The starting design was a nanobody directed at an archaeal antibiotic biosynthesis monooxygenase.

Target sequence: MTITLIATMSIREGMMEDAKKALKEGVPKVLANEPGLLEYSPHTVGGKGNENLIIFYEIYKDQEAQKIHGENQRKFDFMHTFGRYVDRNVPVDFKFCSKIL

Starting nanobody: QVKLQQSGGGLVQPGGSLRLSCAASESVDNIFANGWYRQAPGNQRELVATIYNGVLASYADSVKGRFTISRDNAKNTVYLQMNNLEPGDTAVYYCNLRVVRGNRLSPPYWGQGTQVTVSS

Structure prediction before any mutation:
Amino acid sequence: MTITLIATMSIREGMMEDAKKALKEGVPKVLANEPGLLEYSPHTVGGKGNENLIIFYEIYKDQEAQKIHGENQRKFDFMHTFGRYVDRNVPVDFKFCSKIL
Amino acid sequence: QVKLQQSGGGLVQPGGSLRLSCAASESVDNIFANGWYRQAPGNQRELVATIYNGVLASYADSVKGRFTISRDNAKNTVYLQMNNLEPGDTAVYYCNLRVVRGNRLSPPYWGQGTQVTVSS
């Protein structure tokens, strides 16, 4: 059974362009290294008040794929680099989702 | 059922430091998030710090720059290092964790609580 996750995080004031650059470099490497990660796409959020938000849309093949992704986040430099731009005063919001169709 | 055992805490003077520990009874392989909360008498339990996957920490404004959350995956233990303590930090501190269960997060598993008292 697939695991669908939407993760919303806030980027530190003034750091959005640096965050985007880190994502553009790091996300393709994550996808290439994790065949069980079916979707891993960061998005900006439109609308007033959302200027510092990034949403990750994530689909894992199964629970093992999600576990592998977590292990890789701890091992590899990408999340440590990107994480520097995340606002440490705003907890990450996580929504586990199920397809309707 | 995951069980959490807290240690640390106690009485300390303003400006002092304490390190709280929260050990899980099971492997942390699928722990999604750990957190520290506190509750002073007559108040609601409030969030102090969280850490997602042991990597991405977040802090309440009142503790930013003074407290650090970290996780030792090998010991199944999350820590709260508390520096420059103030009387307003006096509370019972609770740790929690949540695990991935299929396509959902578990409800939080809570520790038993640890008293921290900051008094001159």
């Amino acid at each position: 059974m697939t695991i669908t996750l939407i993760a919303t995080m806030s980027i530190r004031e003034g750091m959005m362009e640096d965050a985007k650059k880190a994502l553009k470099e790091g996300v393709p490497k994550v996808l290439a290294n994790e065949p069980g990660l079916l979707e891993y796409s960061p998005h900006t959020v439109g609308g007033k008040g959302n200027e510092n938000l990034i949403i990750f849309y994530e689909i894992y093949k199964d629970q093992e794929a999600q576990k592998i992704h977590g292990e890789n986040q701890r091992k590899f430099d990408f999340m440590h680099t990107f994480g520097r731009y995340v606002d440490r005063n705003v907890p990450v919001d996580f929504k586990f989702c199920s397809k309707i169709l | 059922q995951v069980k959490l055992q807290q240690s640390g805490g106690g009485l300390v003077q303003p400006g002092g430091s304490l390190r709280l520990s929260c050990a899980a009874s099971e492997s942390v392989d699928n722990i999604f998030a750990n957190g520290w909360y506190r509750q002073a008498p007559g108040n609601q339990r409030e969030l102090v710090a969280t850490i997602y996957n042991g990597v991405l920490a977040s802090y309440a404004d009142s503790v930013k720059g003074r407290f650090t959350i970290s996780r030792d995956n090998a010991k199944n233990t999350v820590y709260l290092q508390m520096n420059n303590l103030e009387p307003g930090d006096t509370a019972v501190y609770y740790c929690n964790l949540r695990v991935v269960r299929g396509n959902r997060l578990s409800p939080p598993y809570w520790g038993q609580g640890t008293q921290v008292t900051v008094s001159s």

Residues are numbered sequentially along each chain, without an antibody numbering scheme. All structures were modeled, and every statement about binding is a prediction from those models, not a measurement.

The nanobody used all three of its binding loops. In CDR1, Asp29 formed a salt bridge with the target's Lys67, and Phe32 lay against the target's Leu5, Phe94 and Phe96. CDR2 reached from the target's helical residues Gly70, Gln73 and Arg74 to a loop, where the binder's Tyr59 made backbone hydrogen bonds with Arg88 and Asn89. In CDR3, Val100 and Leu105 shared the target's Phe96.

## Step 1: positions 53 and 103

Asn53Asp/Asn103Ser changed two hydrogen-bonding residues. Asn53 had bonded to the target's Gln73, Arg74 and Gly70 backbone, and Asn103 to its Ser98 and the backbone of Thr4 and Cys97. Predicted binding was greatly reduced, and no reliable pose emerged. Aspartate cannot donate a hydrogen bond to a backbone carbonyl, and serine has less reach, so either change could have been responsible.

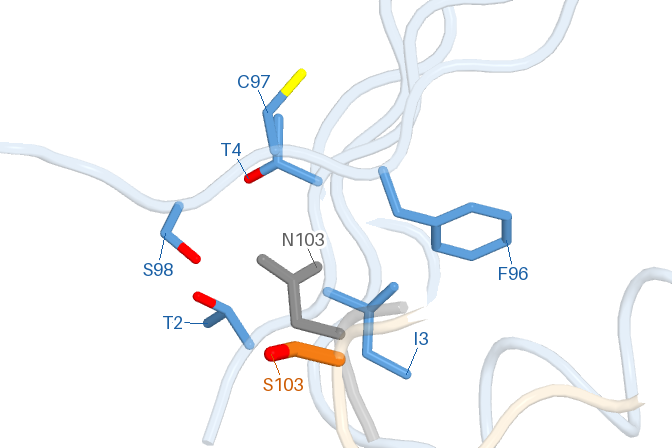
Asn103Ser near the target's Thr4, Cys97 and Ser98, with the old side chain gray, the new one orange and target residues blue. In every panel, a dashed line is a polar contact in that particular model; only those that persist from model to model count as bonds in the text.

## Step 2: position 105

Leu105Tyr replaced a CDR3 leucine that rested on the target's Phe96. This single mutation sharply reduced predicted binding and left the nanobody without a well-defined placement. The site may suit a compact nonpolar side chain better than a long ring with a hydroxyl group.

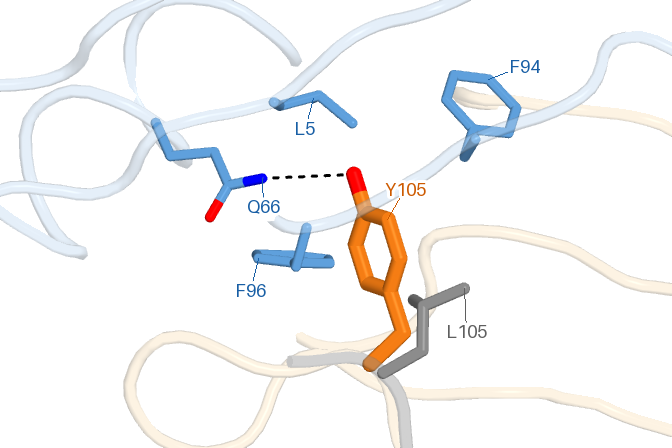
Leu105Tyr with the target's Leu5, Gln66, Phe94 and Phe96.

## Step 3: positions 29 and 100

Asp29Ser/Val100Ile altered the salt bridge partner of the target's Lys67 and a valine that touched its Phe96 and made a backbone hydrogen bond to Gln63. Predicted binding fell steeply. The complex could not be modeled with confidence, so lost charge and added bulk could not be told apart as causes.

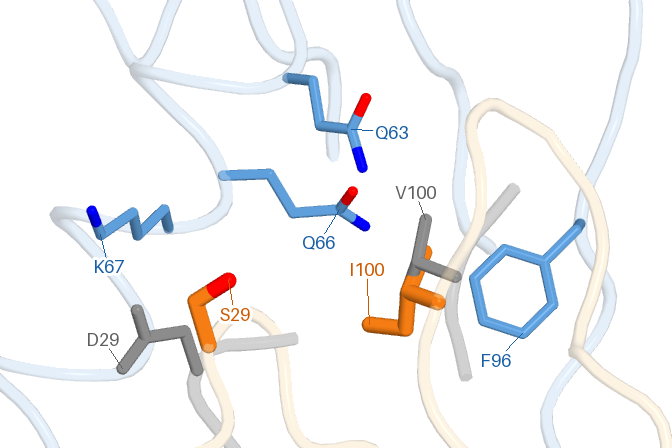
Asp29Ser and Val100Ile with the target's Gln63, Lys67 and Phe96.

## Step 4: positions 52 and 56

Tyr52His/Leu56Trp changed two CDR2 residues, which had touched the target's Phe94 and its Val86 and Val92, respectively. Predicted binding was reduced. His52 kept the Phe94 contact, while Trp56 spread over the target's Met9, Met79, Phe82, Gly83 and Val86 and bonded to Gln73. However, the binder's Asn53 lost its hydrogen bonds to Gly70 and Arg74, suggesting that the loop had shifted at a cost.

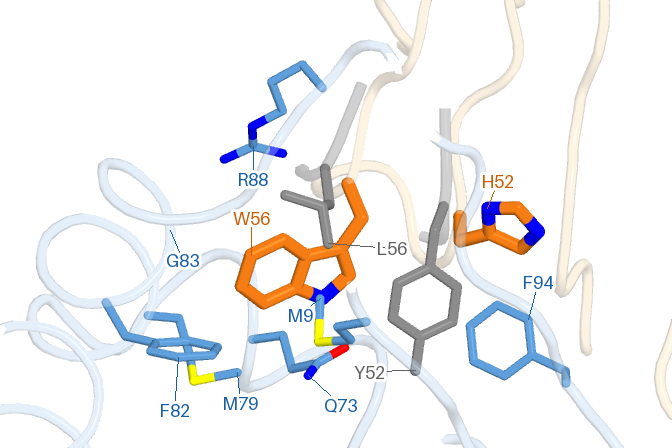
Tyr52His and Leu56Trp with the target's Met9, Gln73, Met79 and Phe94.

## Step 5: positions 32 and 52

Phe32Leu/Tyr52Arg removed two aromatic rings that met the target's Phe94, the first also touching Leu5 and Phe96. The result was a large reduction in predicted binding, with no dependable pose. A smaller side chain and a charged one probably covered this hydrophobic strand surface poorly.

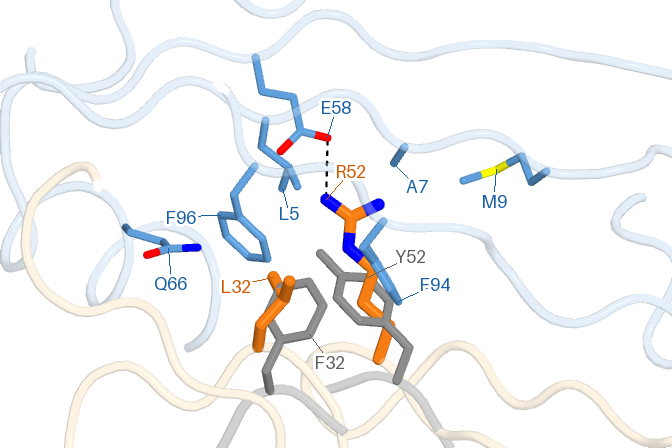
Phe32Leu and Tyr52Arg with the target's Leu5, Phe94 and Phe96.

## Step 6: positions 58 and 102

Ser58Met/Gly102Asp replaced a serine bonded to the backbone of the target's Arg88 and a glycine that grazed its Ile3 and Gln63. The pair reduced predicted binding. Met58 lay against Arg88 but had no hydroxyl for the hydrogen bond, and Asp102 found no stable partner. The binder's Asn53 also lost its bond to Gly70, so weaker polar anchoring may have contributed.

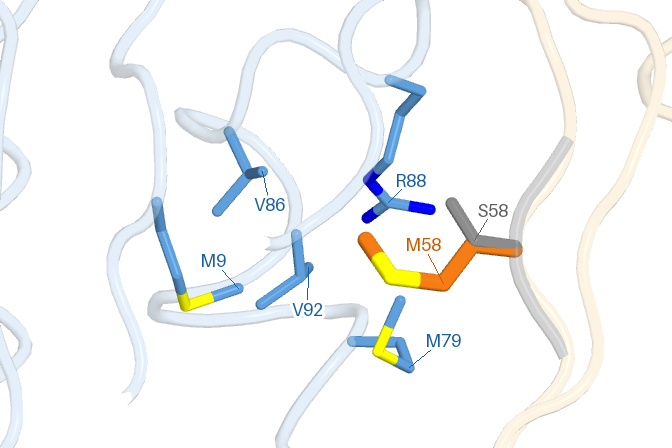
Ser58Met near the target's Val86, Arg88 and Val92, with the old binder superimposed on the new pose.

## Step 7: positions 29 and 57

Asp29Ser/Ala57Pro changed the aspartate paired with the target's Lys67 and a CDR2 alanine that only brushed its Arg88. Predicted binding was improved, and this became the best design so far. Ser29 still touched Lys67, without the salt bridge, and Pro57 settled against Arg88. The neighboring Leu56 and Ser58 gained contacts with the target's Met79 and Pro91.

Proline restricts the backbone and may have held CDR2 in a favorable shape, although it was not tested alone. The tolerance of serine here also cast suspicion on Val100Ile in step 3.

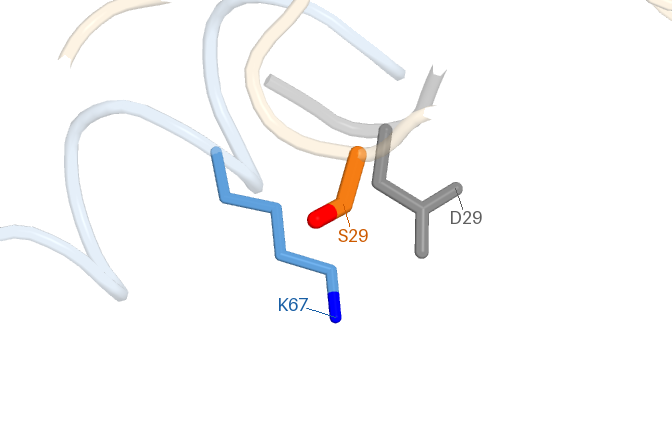
Asp29Ser beside the target's Lys67.

## Step 8: positions 57 and 102

Pro57Arg/Gly102Leu replaced the new proline, which lay on the target's Arg88, and a glycine whose backbone now bonded to its Gln63. Predicted binding was much reduced, and the pose became uncertain. Arginine may have been repelled by Arg88, or leucine may have strained the CDR3 loop.

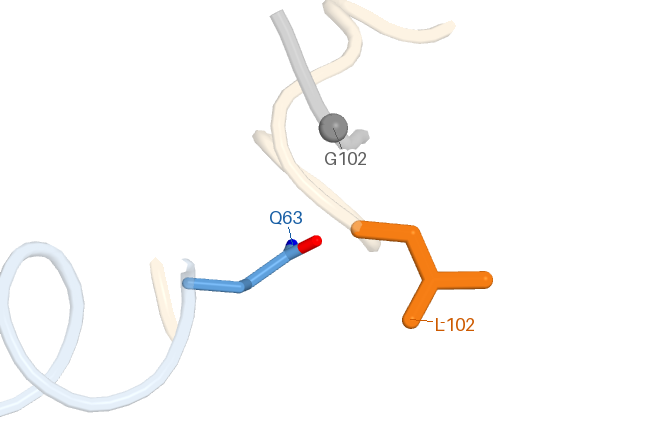
Gly102Leu near the target's Gln63, with the variant superimposed on the earlier design's pose.

## Step 9: positions 29 and 103

Ser29Asp/Asn103Asp restored the original aspartate at a position touching the target's Lys67 and changed the asparagine bonded to its Thr4, Cys97 and Ser98. Together they improved predicted binding, and both were carried forward.

Asp29 now formed a salt bridge with the target's Arg74, while the binder's Asn30 bonded to Lys67. Asp103 gave up the hydrogen bonds and lay against the target's Met1 and Ile3. Negative charge near the basic helix is a plausible explanation, but the two contributions were not separated.

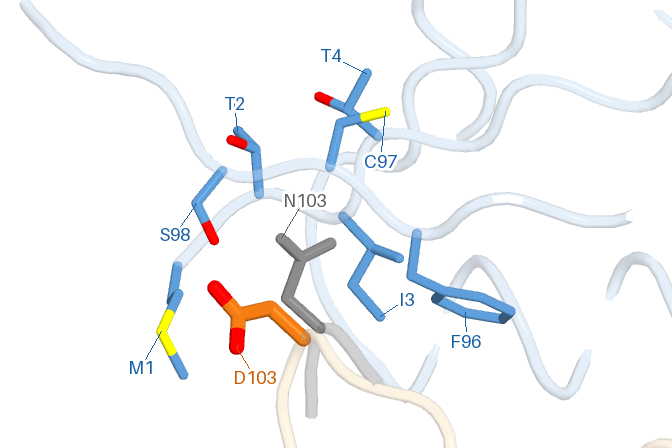
Asn103Asp with the target's Met1, Ile3, Thr4, Cys97 and Ser98.

## Step 10: position 34

Asn34Asp changed a CDR1 residue with no stable target contact. Predicted binding was reduced. Asp34 made no contact either, but Asp29 switched from the target's Arg74 to Lys67, and the binder's Asn30 and Phe32 lost their contacts with Lys67 and Leu5. The effect was presumably indirect, and the contacts did not establish its cause.

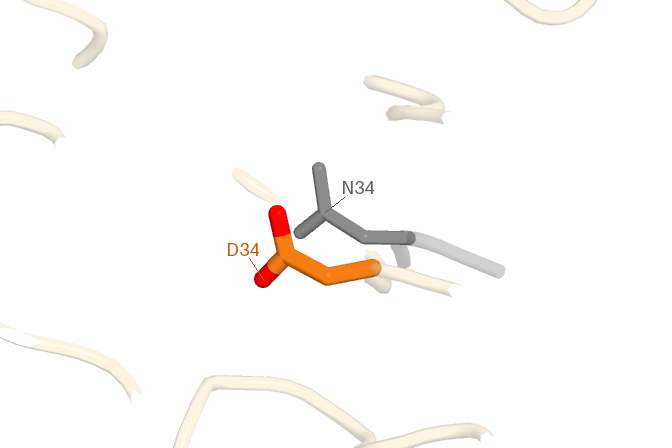
Asn34Asp, with no target residue close enough to be drawn.

## Step 11: positions 56 and 102

Leu56Gly/Gly102Leu removed a side chain that touched the target's Val86 and added one where glycine had skimmed its Ile3 and Gln63. A large drop in predicted binding followed, with no convincing pose. Lost hydrophobic contact could explain it, as could Gly102Leu, which was shared with step 8.

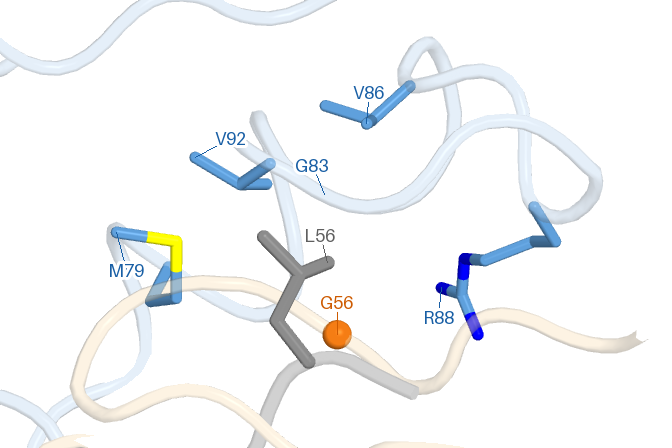
Leu56Gly near the target's Met79, Val86 and Val92, with the variant superimposed on the earlier design's pose.

## Step 12: positions 29 and 58

Asp29Glu/Ser58Trp lengthened the acid paired with the target's Arg74 and enlarged a serine that touched its Pro91 and bonded to the Arg88 backbone. This combination reduced predicted binding. Glu29 paired with the target's Lys67, and Trp58 covered Asn89, Val90 and Pro91, bonding to the Asn89 backbone. The binder's Asn30 and Tyr52 lost hydrogen bonds to Lys67 and Gln73, which may have outweighed the added surface.

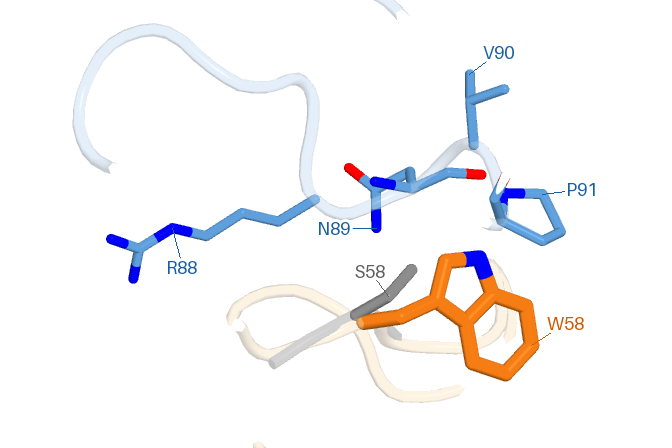
Asp29Glu/Ser58Trp was tested, and Ser58Trp is shown with the target's Arg88, Asn89, Val90 and Pro91.

## Step 13: position 33

Ala33Ile enlarged a CDR1 residue that had no lasting contact with the target. Predicted binding was improved, making this the best design so far. Ile33 reached the target's Phe94, and its branched hydrocarbon probably filled space that alanine had left empty. Asp29 returned to the target's Lys67, the Asn30 backbone bonded to Arg74, and Phe32 left Leu5. Because the mutation came alone, the gain could be assigned to it.

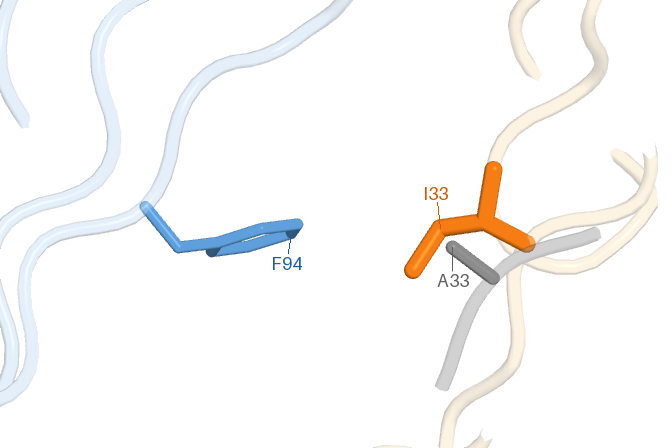
Ala33Ile beside the target's Phe94.

## Step 14: position 52

Tyr52His replaced a tyrosine that by now lay against the target's Gln73, Val92 and Phe94 and hydrogen-bonded to Gln73. On its own, it reduced predicted binding. His52 kept Val92 and Phe94 but lost Gln73, and the binder's Leu105 came away from Phe96. The shorter ring apparently could not span helix and strand, and it may also have contributed to the result of step 4.

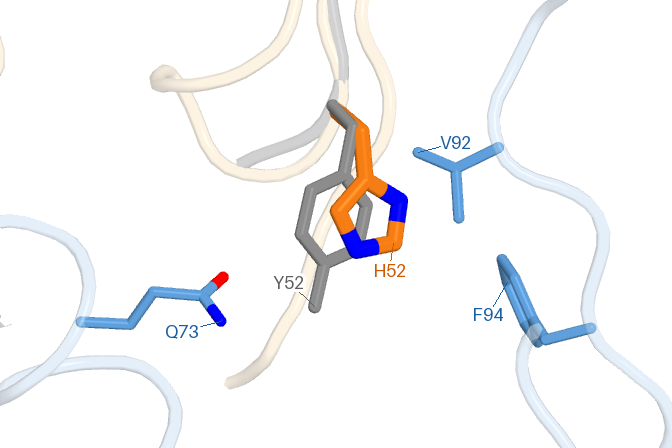
Tyr52His with the target's Gln73, Val92 and Phe94.

## Step 15: positions 31 and 56

Ile31Val/Leu56Asp shortened a residue resting on the target's Gly70 and charged one that now sat among its Met9, Met79 and Gly83. Predicted binding was greatly reduced, and the model gave no trustworthy placement. Burying a carboxylate among methionines is costly, making Asp56 the likelier cause.

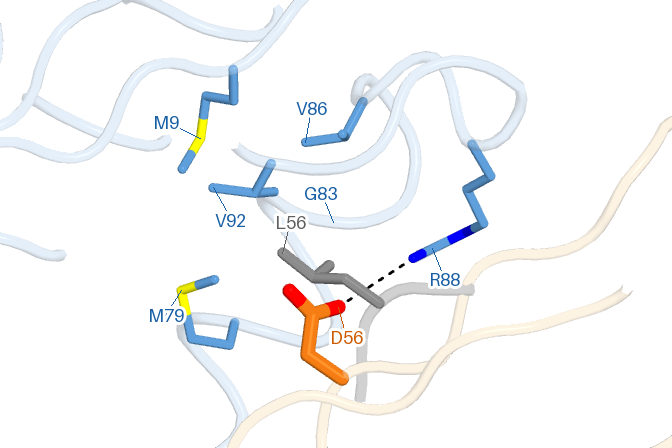
Leu56Asp with the target's Met9, Met79, Gly83 and Val86.

## Step 16: positions 102 and 103

Gly102Tyr/Asp103Tyr put two rings into CDR3. The glycine backbone had bonded to the target's Gln66, and the aspartate had lightly touched its Ile3 and Phe96. Predicted binding declined sharply. Tyr102 contacted and bonded to the target's Gln63 instead, while Tyr103 made only glancing contacts. The binder's Leu105 and Val55 lost Phe96 and Met79, suggesting that the bulk disturbed the wider fit.

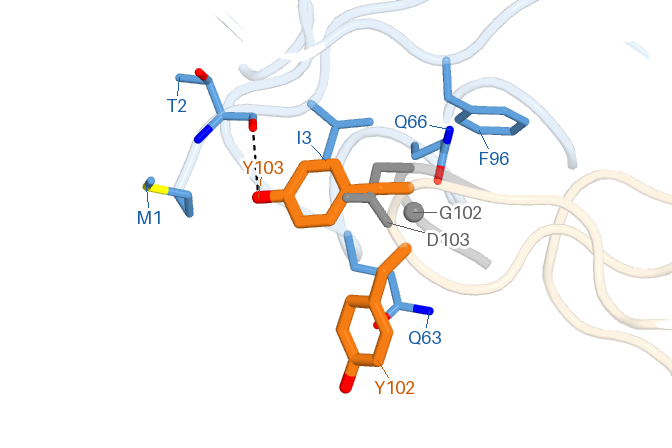
Gly102Tyr and Asp103Tyr with the target's Ile3, Gln63, Gln66 and Phe96.

## Step 17: positions 29 and 56

Asp29Gln/Leu56Asp neutralized the partner of the target's Lys67 and changed the leucine lying on its Met9, Met79 and Gly83. The reduction in predicted binding was large. Gln29 touched Lys67 without a salt bridge. Asp56 left the methionines and paired with the target's Arg88, while the binder's Ile31, Ile33 and Tyr52 lost contacts with Gly70, Phe94 and Gln73. The new ion pair seemingly could not compensate for these losses.

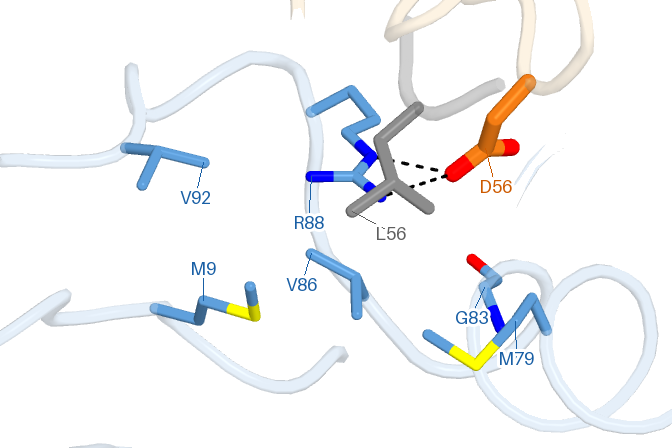
Leu56Asp with the target's Met9, Met79, Gly83 and Arg88.

## Step 18: positions 58 and 102

Ser58Arg/Gly102Ser changed a serine touching the target's Pro91 and the glycine bonded to its Gln66. Predicted binding was strongly reduced. Arg58 lay along the target's Arg88, Asn89 and Pro91, and the binder's Asp61 lost its hydrogen bond to Asn89. Ser102 touched the target's Ile3 but lost the Gln66 bond. Repulsion from Arg88 and a changed CDR3 backbone were both possible causes.

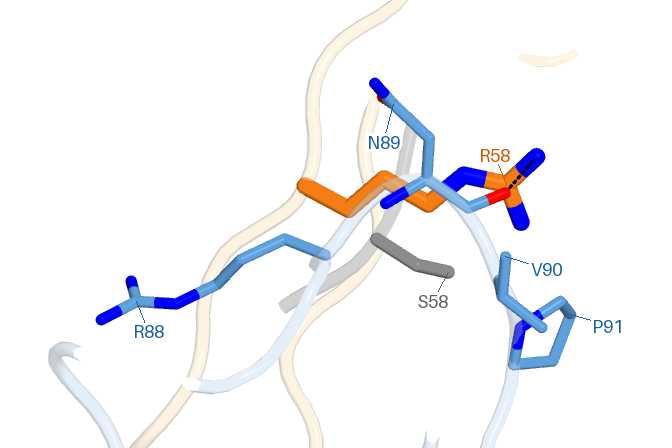
Ser58Arg with the target's Arg88, Asn89 and Pro91.

## The best design and what the target favors

The best design came from step 13 and carried Ala33Ile/Ala57Pro/Asn103Asp, with position 29 back at aspartate. Its interface was modeled with confidence, and its predicted binding was greatly improved over the start.

Final nanobody: QVKLQQSGGGLVQPGGSLRLSCAASESVDNIFINGWYRQAPGNQRELVATIYNGVLPSYADSVKGRFTISRDNAKNTVYLQMNNLEPGDTAVYYCNLRVVRGDRLSPPYWGQGTQVTVSS

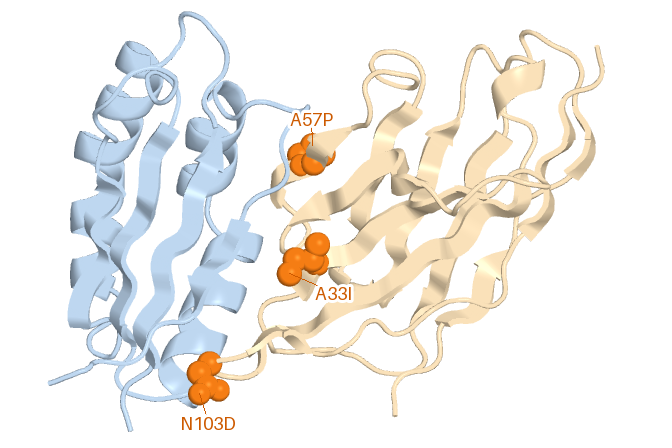
The final complex, with the target pale blue, the binder pale orange and side chains that differ from the start as orange spheres.

The predictions favored nonpolar cover for the target's strand surface, with Ile33 and Tyr52 on Phe94 and Val100 and Leu105 on Phe96. Single mutations supported isoleucine over alanine at 33, tyrosine over histidine at 52 and leucine over tyrosine at 105. The target's Met9 and Met79 appeared to suit the medium-sized hydrophobic Leu56, since variants with glycine, aspartate or tryptophan all fared worse, though each carried a second mutation.

Polar groups served the target's helix. The binder's Asn53 bonded to Gly70, Gln73 and Arg74, and Asp29 offered a useful but dispensable charge near Lys67. Along the target's Arg88–Pro91 loop, the models favored Pro57 and a small Ser58, with hydrogen bonds from the Tyr59 backbone and the framework residues Asp61 and Lys64.

The predictions argued against acids at binder positions 34 and 56 and, on evidence from paired mutations only, against arginine near the target's Arg88, bulk at 58 and any replacement of Gly102. Modeled binding tended to suffer when a new contact came at the expense of existing ones.